# Swaps in a minibinder against a Maribacter DUF2064 protein

A helical isoleucine stood at the heart of the target site, where both helices of the starting binder leaned on it. The target was a DUF2064 domain-containing protein from an unclassified Maribacter, possibly just one domain of it, and the binder had 84 residues. All structures and binding outcomes here were predicted by a model, not measured.

Target sequence: MRAPITHKTAILVFALSPHEEMRRKKINGAGLLFSTLSAHTLNTVKKTALPYFYLTEKEQNGISFGERFTNAFQFVYDKGFDQVIAIGNDTPHLNASQIIRTADILSEEKVVLGPSTDGGFYLLGMHKVNFNQKSFKSLPWKTMGLNGQFINEFITVGVELIQLKRLKDIDDSNDIRYIISYTTGLPIQVFRILLAIIRQNPVFYKFGLPLVESHGLGLLHNRGSPIQL

Starting binder: MSRKERILEALLRAMDAVDDRIDELNDQKEDFPGPAYSWGSDSGDGGPRKLGEPSPAQIALDRRIEFLFRLAAFLEELYQEVKA

A model of the two together, with the target as the first chain:
Amino acid sequence: MRAPITHKTAILVFALSPHEEMRRKKINGAGLLFSTLSAHTLNTVKKTALPYFYLTEKEQNGISFGERFTNAFQFVYDKGFDQVIAIGNDTPHLNASQIIRTADILSEEKVVLGPSTDGGFYLLGMHKVNFNQKSFKSLPWKTMGLNGQFINEFITVGVELIQLKRLKDIDDSNDIRYIISYTTGLPIQVFRILLAIIRQNPVFYKFGLPLVESHGLGLLHNRGSPIQL
Amino acid sequence: MSRKERILEALLRAMDAVDDRIDELNDQKEDFPGPAYSWGSDSGDGGPRKLGEPSPAQIALDRRIEFLFRLAAFLEELYQEVKA
Repeated sequence: MRAPITHKTAILVFALSPHEEMRRKKINGAGLLFSTLSAHTLNTVKKTALPYFYLTEKEQNGISFGERFTNAFQFVYDKGFDQVIAIGNDTPHLNASQIIRTADILSEEKVVLGPSTDGGFYLLGMHKVNFNQKSFKSLPWKTMGLNGQFINEFITVGVELIQLKRLKDIDDSNDIRYIISYTTGLPIQVFRILLAIIRQNPVFYKFGLPLVESHGLGLLHNRGSPIQL
Repeated sequence: MSRKERILEALLRAMDAVDDRIDELNDQKEDFPGPAYSWGSDSGDGGPRKLGEPSPAQIALDRRIEFLFRLAAFLEELYQEVKA
């Protein structure tokens, strides 16, 4: 077990609900896939033993993505946390040790960026002393220039930024084939669903149950020891 | 129980055992951030500094996990062929 974190850290899961993901994504079997990804994300978050907030489109405030994301960060800081680690639910290779290590780095008032292959982030860690609402909101969210501008802004003011290993998000069917080829660190249940989608086969969850059912996926919203919203 | 059913049950048990082993080995992946980079105030025009690489032990672990995933996929394929 790692040593306790000396700063007050919360995880911000900032994502769409599985239902909204299914509506937007053109992936056969997307509902089960994103339900499984959400359950895996919650399990990963719980393994950290850190407090967390799970904010879907139902809880996010703001018109633009940048506004909603900025408001979500500020919301967590307003709850008395010093450090925020924001993650989504569509990067299946992200693990708990990466989140825990991020919290350690943030306690040194450094910034942490987990870059995705599409030019965005799968993880963003920030101590409140480095967070500025106006500059954060004004970043070119949802563009290929986001990561470079983000890094440059902190270099310019003399704040060290740690860039983590690049990981792949799941956005479409081609991403599925790509992710299956990189199996180390991939949850086996996610792998089996992805494989079933590619092969158009029933999904196996446990011994003797070759069904496409939601048993064992649990609720899509947090059922553990969440921080009250 | 028929021979076919016994084979299918054995394959399901093998798949479950492989899945459990994959989960176990994935939980041993504590390497972070590798590779990771530091973009610091002293970077100037020198670019980012690489902070580390996966250890030989983690590379060996990755190869074991990759093999088990190939085995998991093969067992599922075999199960489907026998079931058909």

That isoleucine, Ile188, followed a target loop running from Thr183 to Pro187 and shared its helix with Phe191 and Arg192. Nearby, the binder's first strand paired with target Leu161 and Gln163. Each mutant carried one swap and was compared with the incumbent, the best design up to then.

## 1. Phe69His

The binder's Phe69, on helix 2, packed against target Thr183, Leu186, Ile188 and Phe191. With histidine there, computed binding went down sharply. The model could not place the mutant reliably, perhaps because a smaller, polar ring suited this greasy patch poorly.

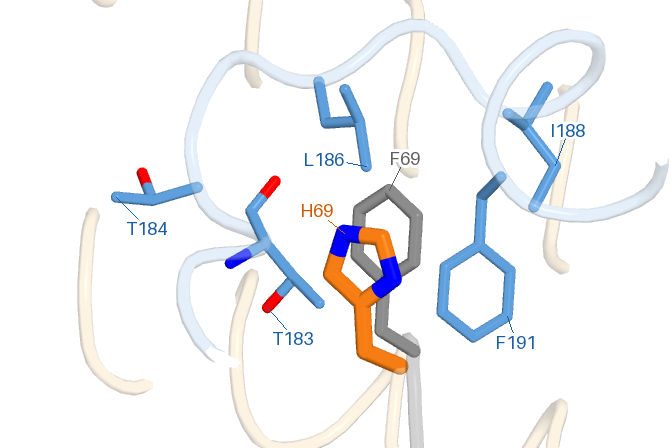
Phe69His overlaid on the incumbent's pose near target Leu186, Ile188 and Phe191, with the old side chain gray, the new one orange and target residues blue. In every panel, a dashed line is a polar contact in that particular model; the text follows the consensus of the predictions, so the two can differ.

## 2. Ile22Arg

From helix 1, the binder's Ile22 rested on target Ile188. Computed binding went down steeply when it became arginine, and no dependable pose emerged. A long, charged side chain was probably a poor partner for the target's hydrocarbon.

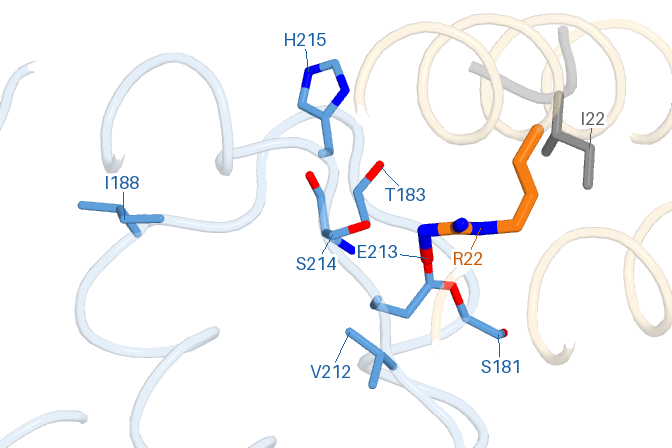
Ile22Arg with target Thr183, Ile188 and Glu213.

## 3. Lys83Glu

Lys83, at the end of the binder's helix 2, had no lasting target contact. Reversing its charge left computed binding about level. Glutamate found no partner either, suggesting that this position lay outside the interface. Elsewhere, a backbone hydrogen bond between binder Pro35 and target Lys165 disappeared at no evident cost.

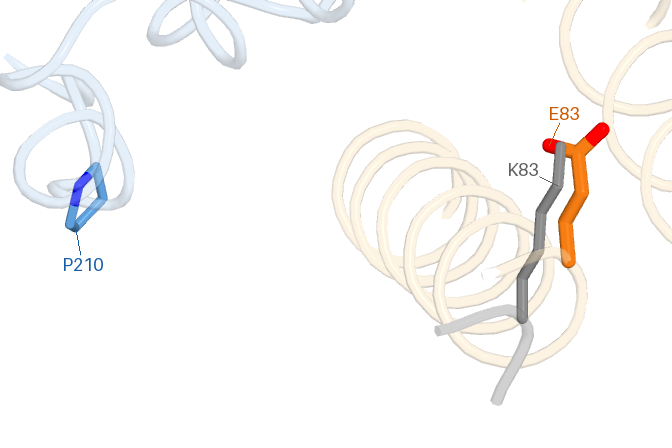
Lys83Glu with target Pro210.

## 4. Asp62Arg

Asp62, on the binder's helix 2, hydrogen-bonded to target Thr184 and packed against it. Computed binding held steady with arginine. The new side chain kept the packing without the hydrogen bond, so neither that bond nor the negative charge appeared essential.

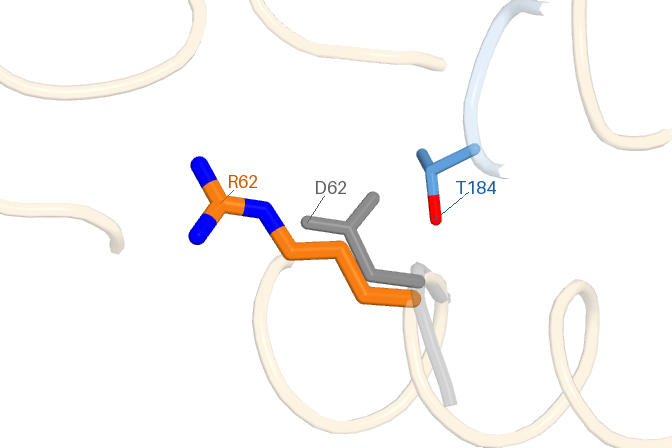
Asp62Arg beside target Thr184.

## 5. Phe69Ile

This swap put isoleucine in place of the binder ring that lay against target Thr183, Leu186, Ile188 and Phe191. Computed binding went far down, leaving no trustworthy pose. Hydrophobicity alone seemed insufficient: a short, branched side chain probably could not cover the same surface as a flat ring.

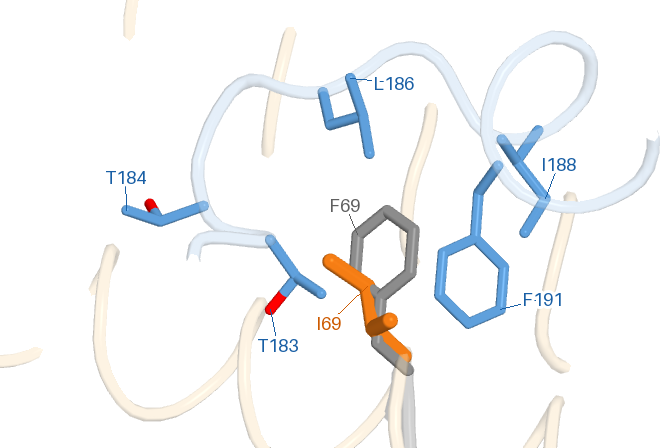
Phe69Ile overlaid on the incumbent's pose near target Leu186, Ile188 and Phe191.

## 6. Met15Tyr

The binder's Met15, on helix 1, only grazed target Arg192. Tyrosine sent computed binding down by a wide margin, and the complex became uncertain. So faint a contact did not explain the result, though a stiff ring may have crowded a space that flexible methionine fitted.

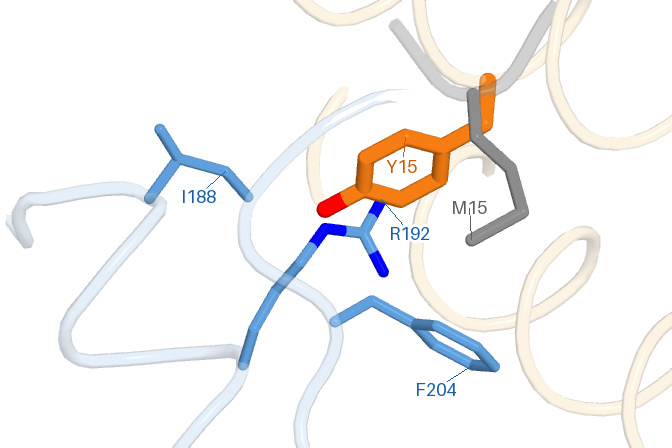
Met15Tyr overlaid on the incumbent's pose near target Ile188, Arg192 and Phe204.

## 7. Asp62Trp

Here tryptophan replaced the binder aspartate that touched and hydrogen-bonded to target Thr184. Computed binding went down heavily, with no reliable placement. Since arginine had been tolerated without the hydrogen bond, the likelier problem was a broad, rigid ring that could not bend away from the target loop.

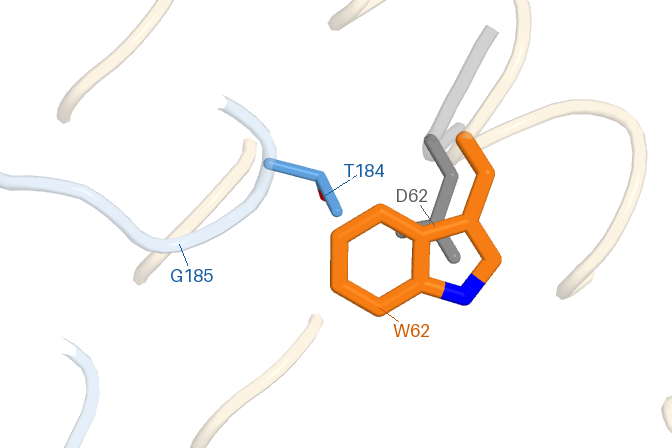
Asp62Trp overlaid on the incumbent's pose near target Thr184 and Gly185.

## 8. Phe69Trp

The binder's Phe69, seated among target Thr183, Leu186, Ile188 and Phe191, was enlarged to tryptophan. The result was a large drop in computed binding and no convincing pose. Taken with histidine and isoleucine, this suggested a pocket closely matched to phenylalanine in size, shape and nonpolar character.

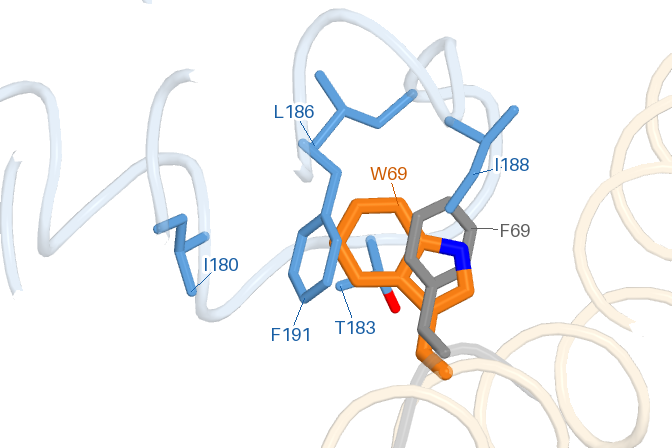
Phe69Trp overlaid on the incumbent's pose near target Ile180, Leu186, Ile188 and Phe191.

## 9. Glu77Asp

Glu77, on the binder's helix 2, made only glancing contact with target Arg199. With aspartate, computed binding went up, and this mutant became the incumbent. Asp77 formed a salt bridge with Arg199. The charge was unchanged, so the shorter, less mobile side chain probably held its carboxylate in a better position.

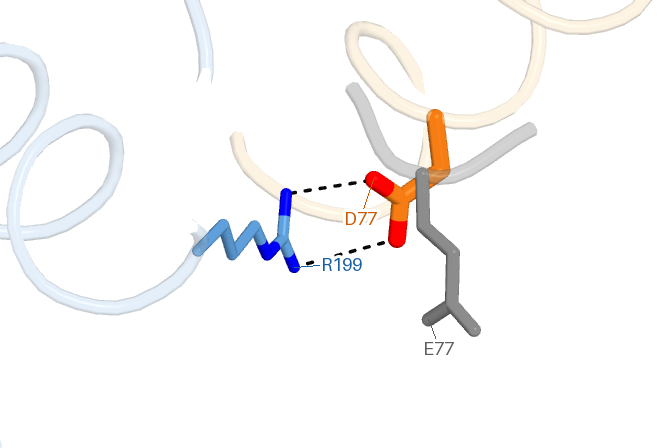
Glu77Asp beside target Arg199.

## 10. Asp19Trp

On helix 1, the binder's Asp19 packed on target Ile188 and formed a salt bridge with Arg192. Computed binding went down greatly with tryptophan, and the model settled on no firm pose. The swap removed a charge partner and added bulk beside Ile188; either could have been responsible.

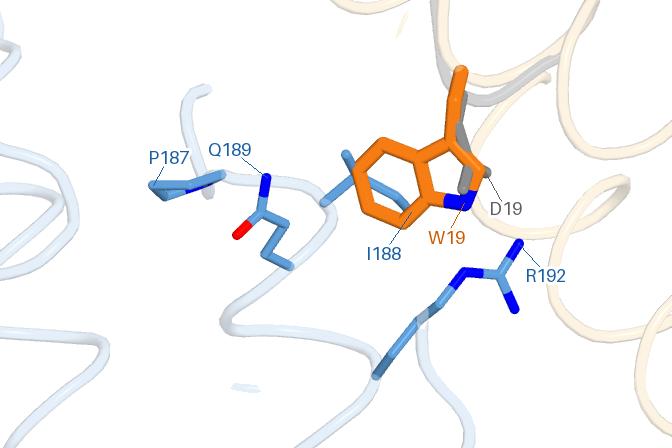
Asp19Trp overlaid on the incumbent's pose near target Pro187, Ile188 and Arg192.

## 11. Glu66Ser

The binder's Glu66, on helix 2, brushed target Thr183 and Thr184. Serine made no real difference to computed binding. It brushed the same threonines, implying that the glutamate's length and charge had contributed little.

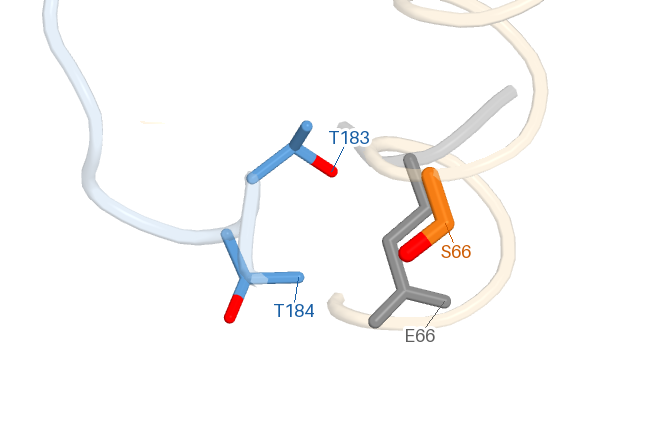
Glu66Ser with target Thr183 and Thr184.

## 12. Gly34Arg

Gly34, in the binder loop before the first strand, scarcely reached target Lys165. Computed binding went up with arginine, and the new incumbent carried Gly34Arg + Glu77Asp.

Arg34 hydrogen-bonded to target Gln98 and the backbone of His93, packed on Gln98 and Lys165, and used its own backbone to bond with Arg101. Binder Glu30 also gained packing on target Asn95 and hydrogen bonds to the backbones of Ala96 and Ser97. In exchange, binder Lys29 lost a hydrogen bond to target Thr184, and binder Phe32 left target Arg101 and Ile105. Arginine's reach and hydrogen-bond donors apparently suited this polar surface, although the rearranged neighbours may have shared in the gain.

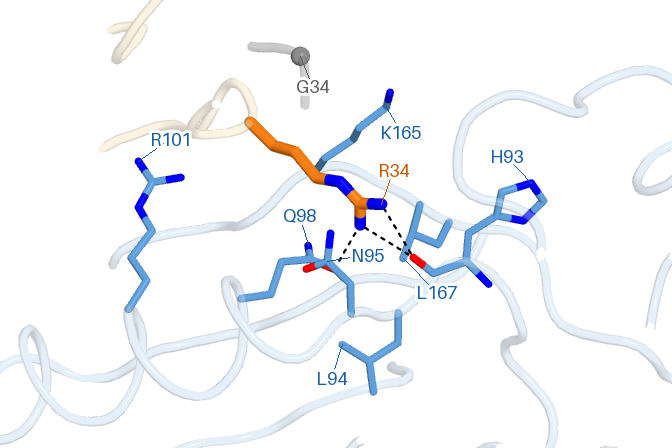
Gly34Arg near target His93, Gln98, Arg101 and Lys165, with the earlier binder overlaid on the mutant's pose.

## 13. Leu12Met

Leu12, on the binder's helix 1, made no consistent contact with the target. Computed binding stayed much the same with methionine, so the swap was not kept. Met12 packed on target Phe204, as did binder Glu76 and Tyr79, but these extra contacts apparently added little.

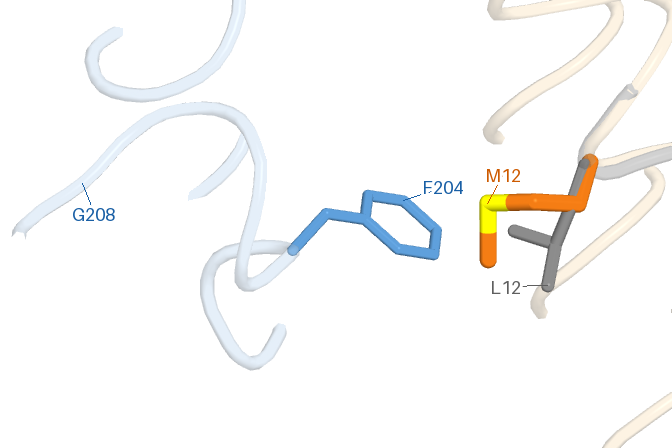
Leu12Met with target Phe204 and Gly208.

## 14. Ala36Gln

Ala36, on the binder's first strand, lightly touched target Arg101, Ile162, Gln163 and Leu164. Glutamine left computed binding essentially unchanged, and the incumbent stood. Gln36 packed on target Ile162 and Leu164. Target Arg101 lost its bond to the backbone of binder Arg34 but gained one to that of Glu30, along with packing from Pro33, while binder Glu76 reached target Phe204. The gains and loss may have roughly cancelled.

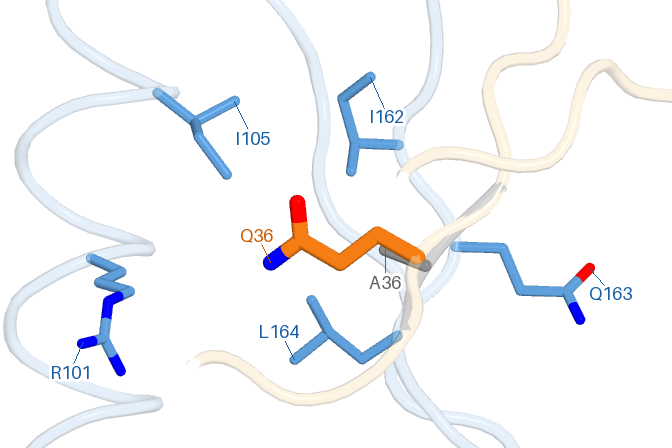
Ala36Gln with target Arg101, Ile162 and Leu164.

## 15. Pro33Val

The binder's loop residue Pro33 just skimmed target Arg101. On the swap to valine, computed binding went down a long way. Val33 had no steady target contact, the pose shifted, and binder Glu30 lost its hold on target Asn95, Ala96 and Ser97. Proline's restricted backbone had probably kept this region in shape.

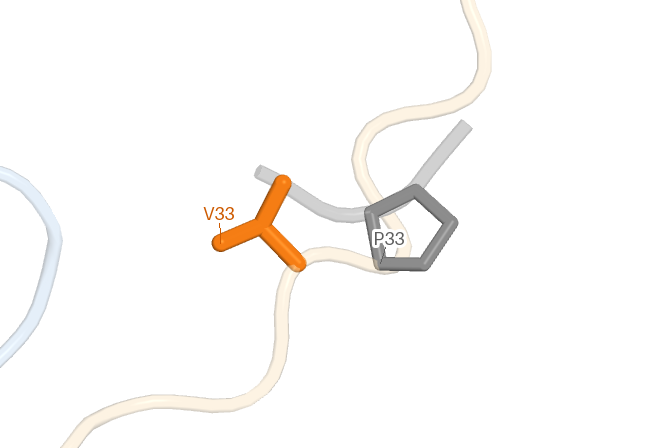
Pro33Val, with the earlier binder overlaid on the mutant's pose and no target residue near enough to draw.

## 16. Ala72Pro

The backbone of binder Ala72, within helix 2, hydrogen-bonded to target Arg192. Proline drove computed binding sharply down, and no credible pose remained. Lacking an amide hydrogen, it likely distorted the helix that presented Phe69, Glu76 and Asp77 to the target.

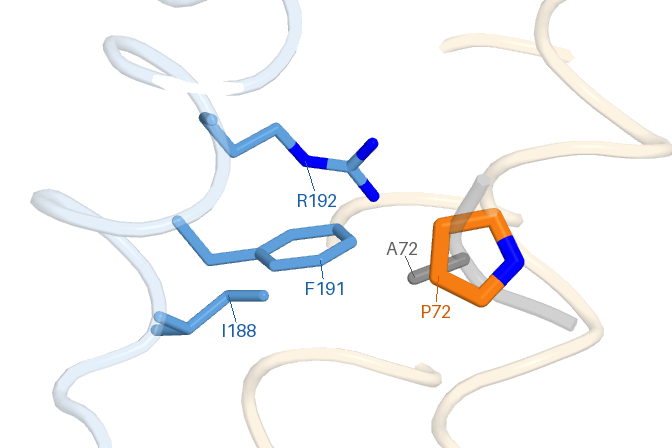
Ala72Pro overlaid on the incumbent's pose near target Ile188, Phe191 and Arg192.

## 17. Asp23Leu

Asp23, on the binder's helix 1, had only marginal contact with target Ile188. Computed binding went down severely with leucine, and the mutant could not be placed with any certainty. The contacts offered no clear explanation.

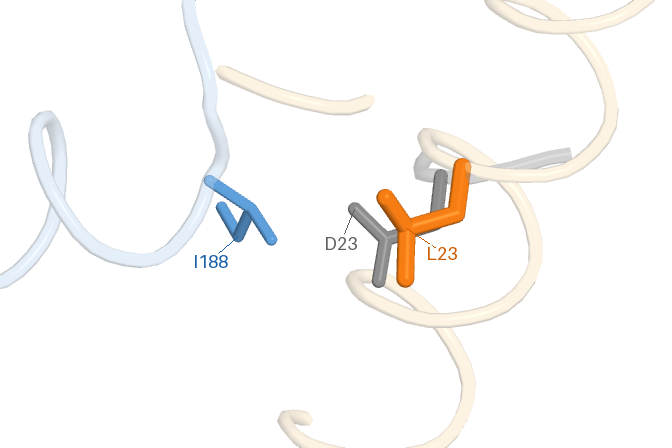
Asp23Leu overlaid on the incumbent's pose near target Ile188.

## What the target wants from a binder

The best design was Gly34Arg + Glu77Asp. Its computed binding was far above that of the start, and its interface was predicted with confidence.

Final binder: MSRKERILEALLRAMDAVDDRIDELNDQKEDFPRPAYSWGSDSGDGGPRKLGEPSPAQIALDRRIEFLFRLAAFLEDLYQEVKA

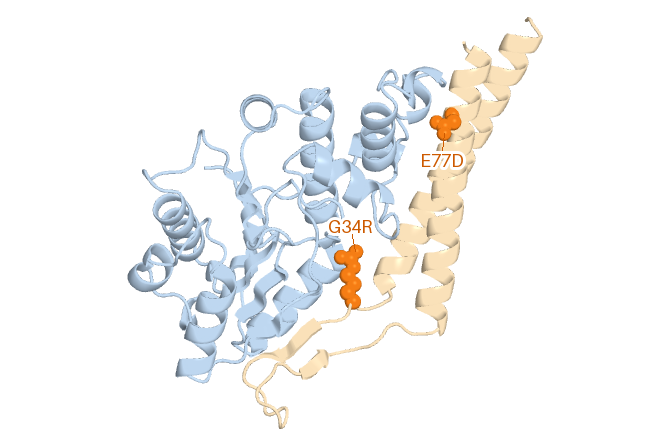
The whole final complex, with the target pale blue, the binder pale orange and the side chains that differ from the start as orange spheres.

The predictions favored a closely fitted hydrophobic centre, with binder Phe69 against target Leu186, Ile188 and Phe191, and binder Ile22 on Ile188. Around it they favored acids facing the target's arginines: Asp19 and Glu76 at Arg192, and the short Asp77 at Arg199. In the binder loop, they preferred Arg34 reaching toward target His93 and Gln98, with Pro33 retained and Glu30 meeting target Ala96 and Ser97.

The binder's Tyr37 and Trp39 paired with the target strand, and Trp39 also packed on target Ile151 and Ile155. Binder Asn26 bonded to the backbones of target Gly185 and Leu186, and binder Asp27 paired with target Lys47. These contacts persisted in the final design, but no swap tested them.

On the binder, the predictions argued against histidine, isoleucine or tryptophan at 69, arginine at 22, large rings at 15, 19 or 62, leucine at 23, valine at 33 and proline within helix 2 at 72. Positions 12, 36, 66 and 83 tolerated the swaps tried, as 62 tolerated arginine, but none of these brought a predicted gain.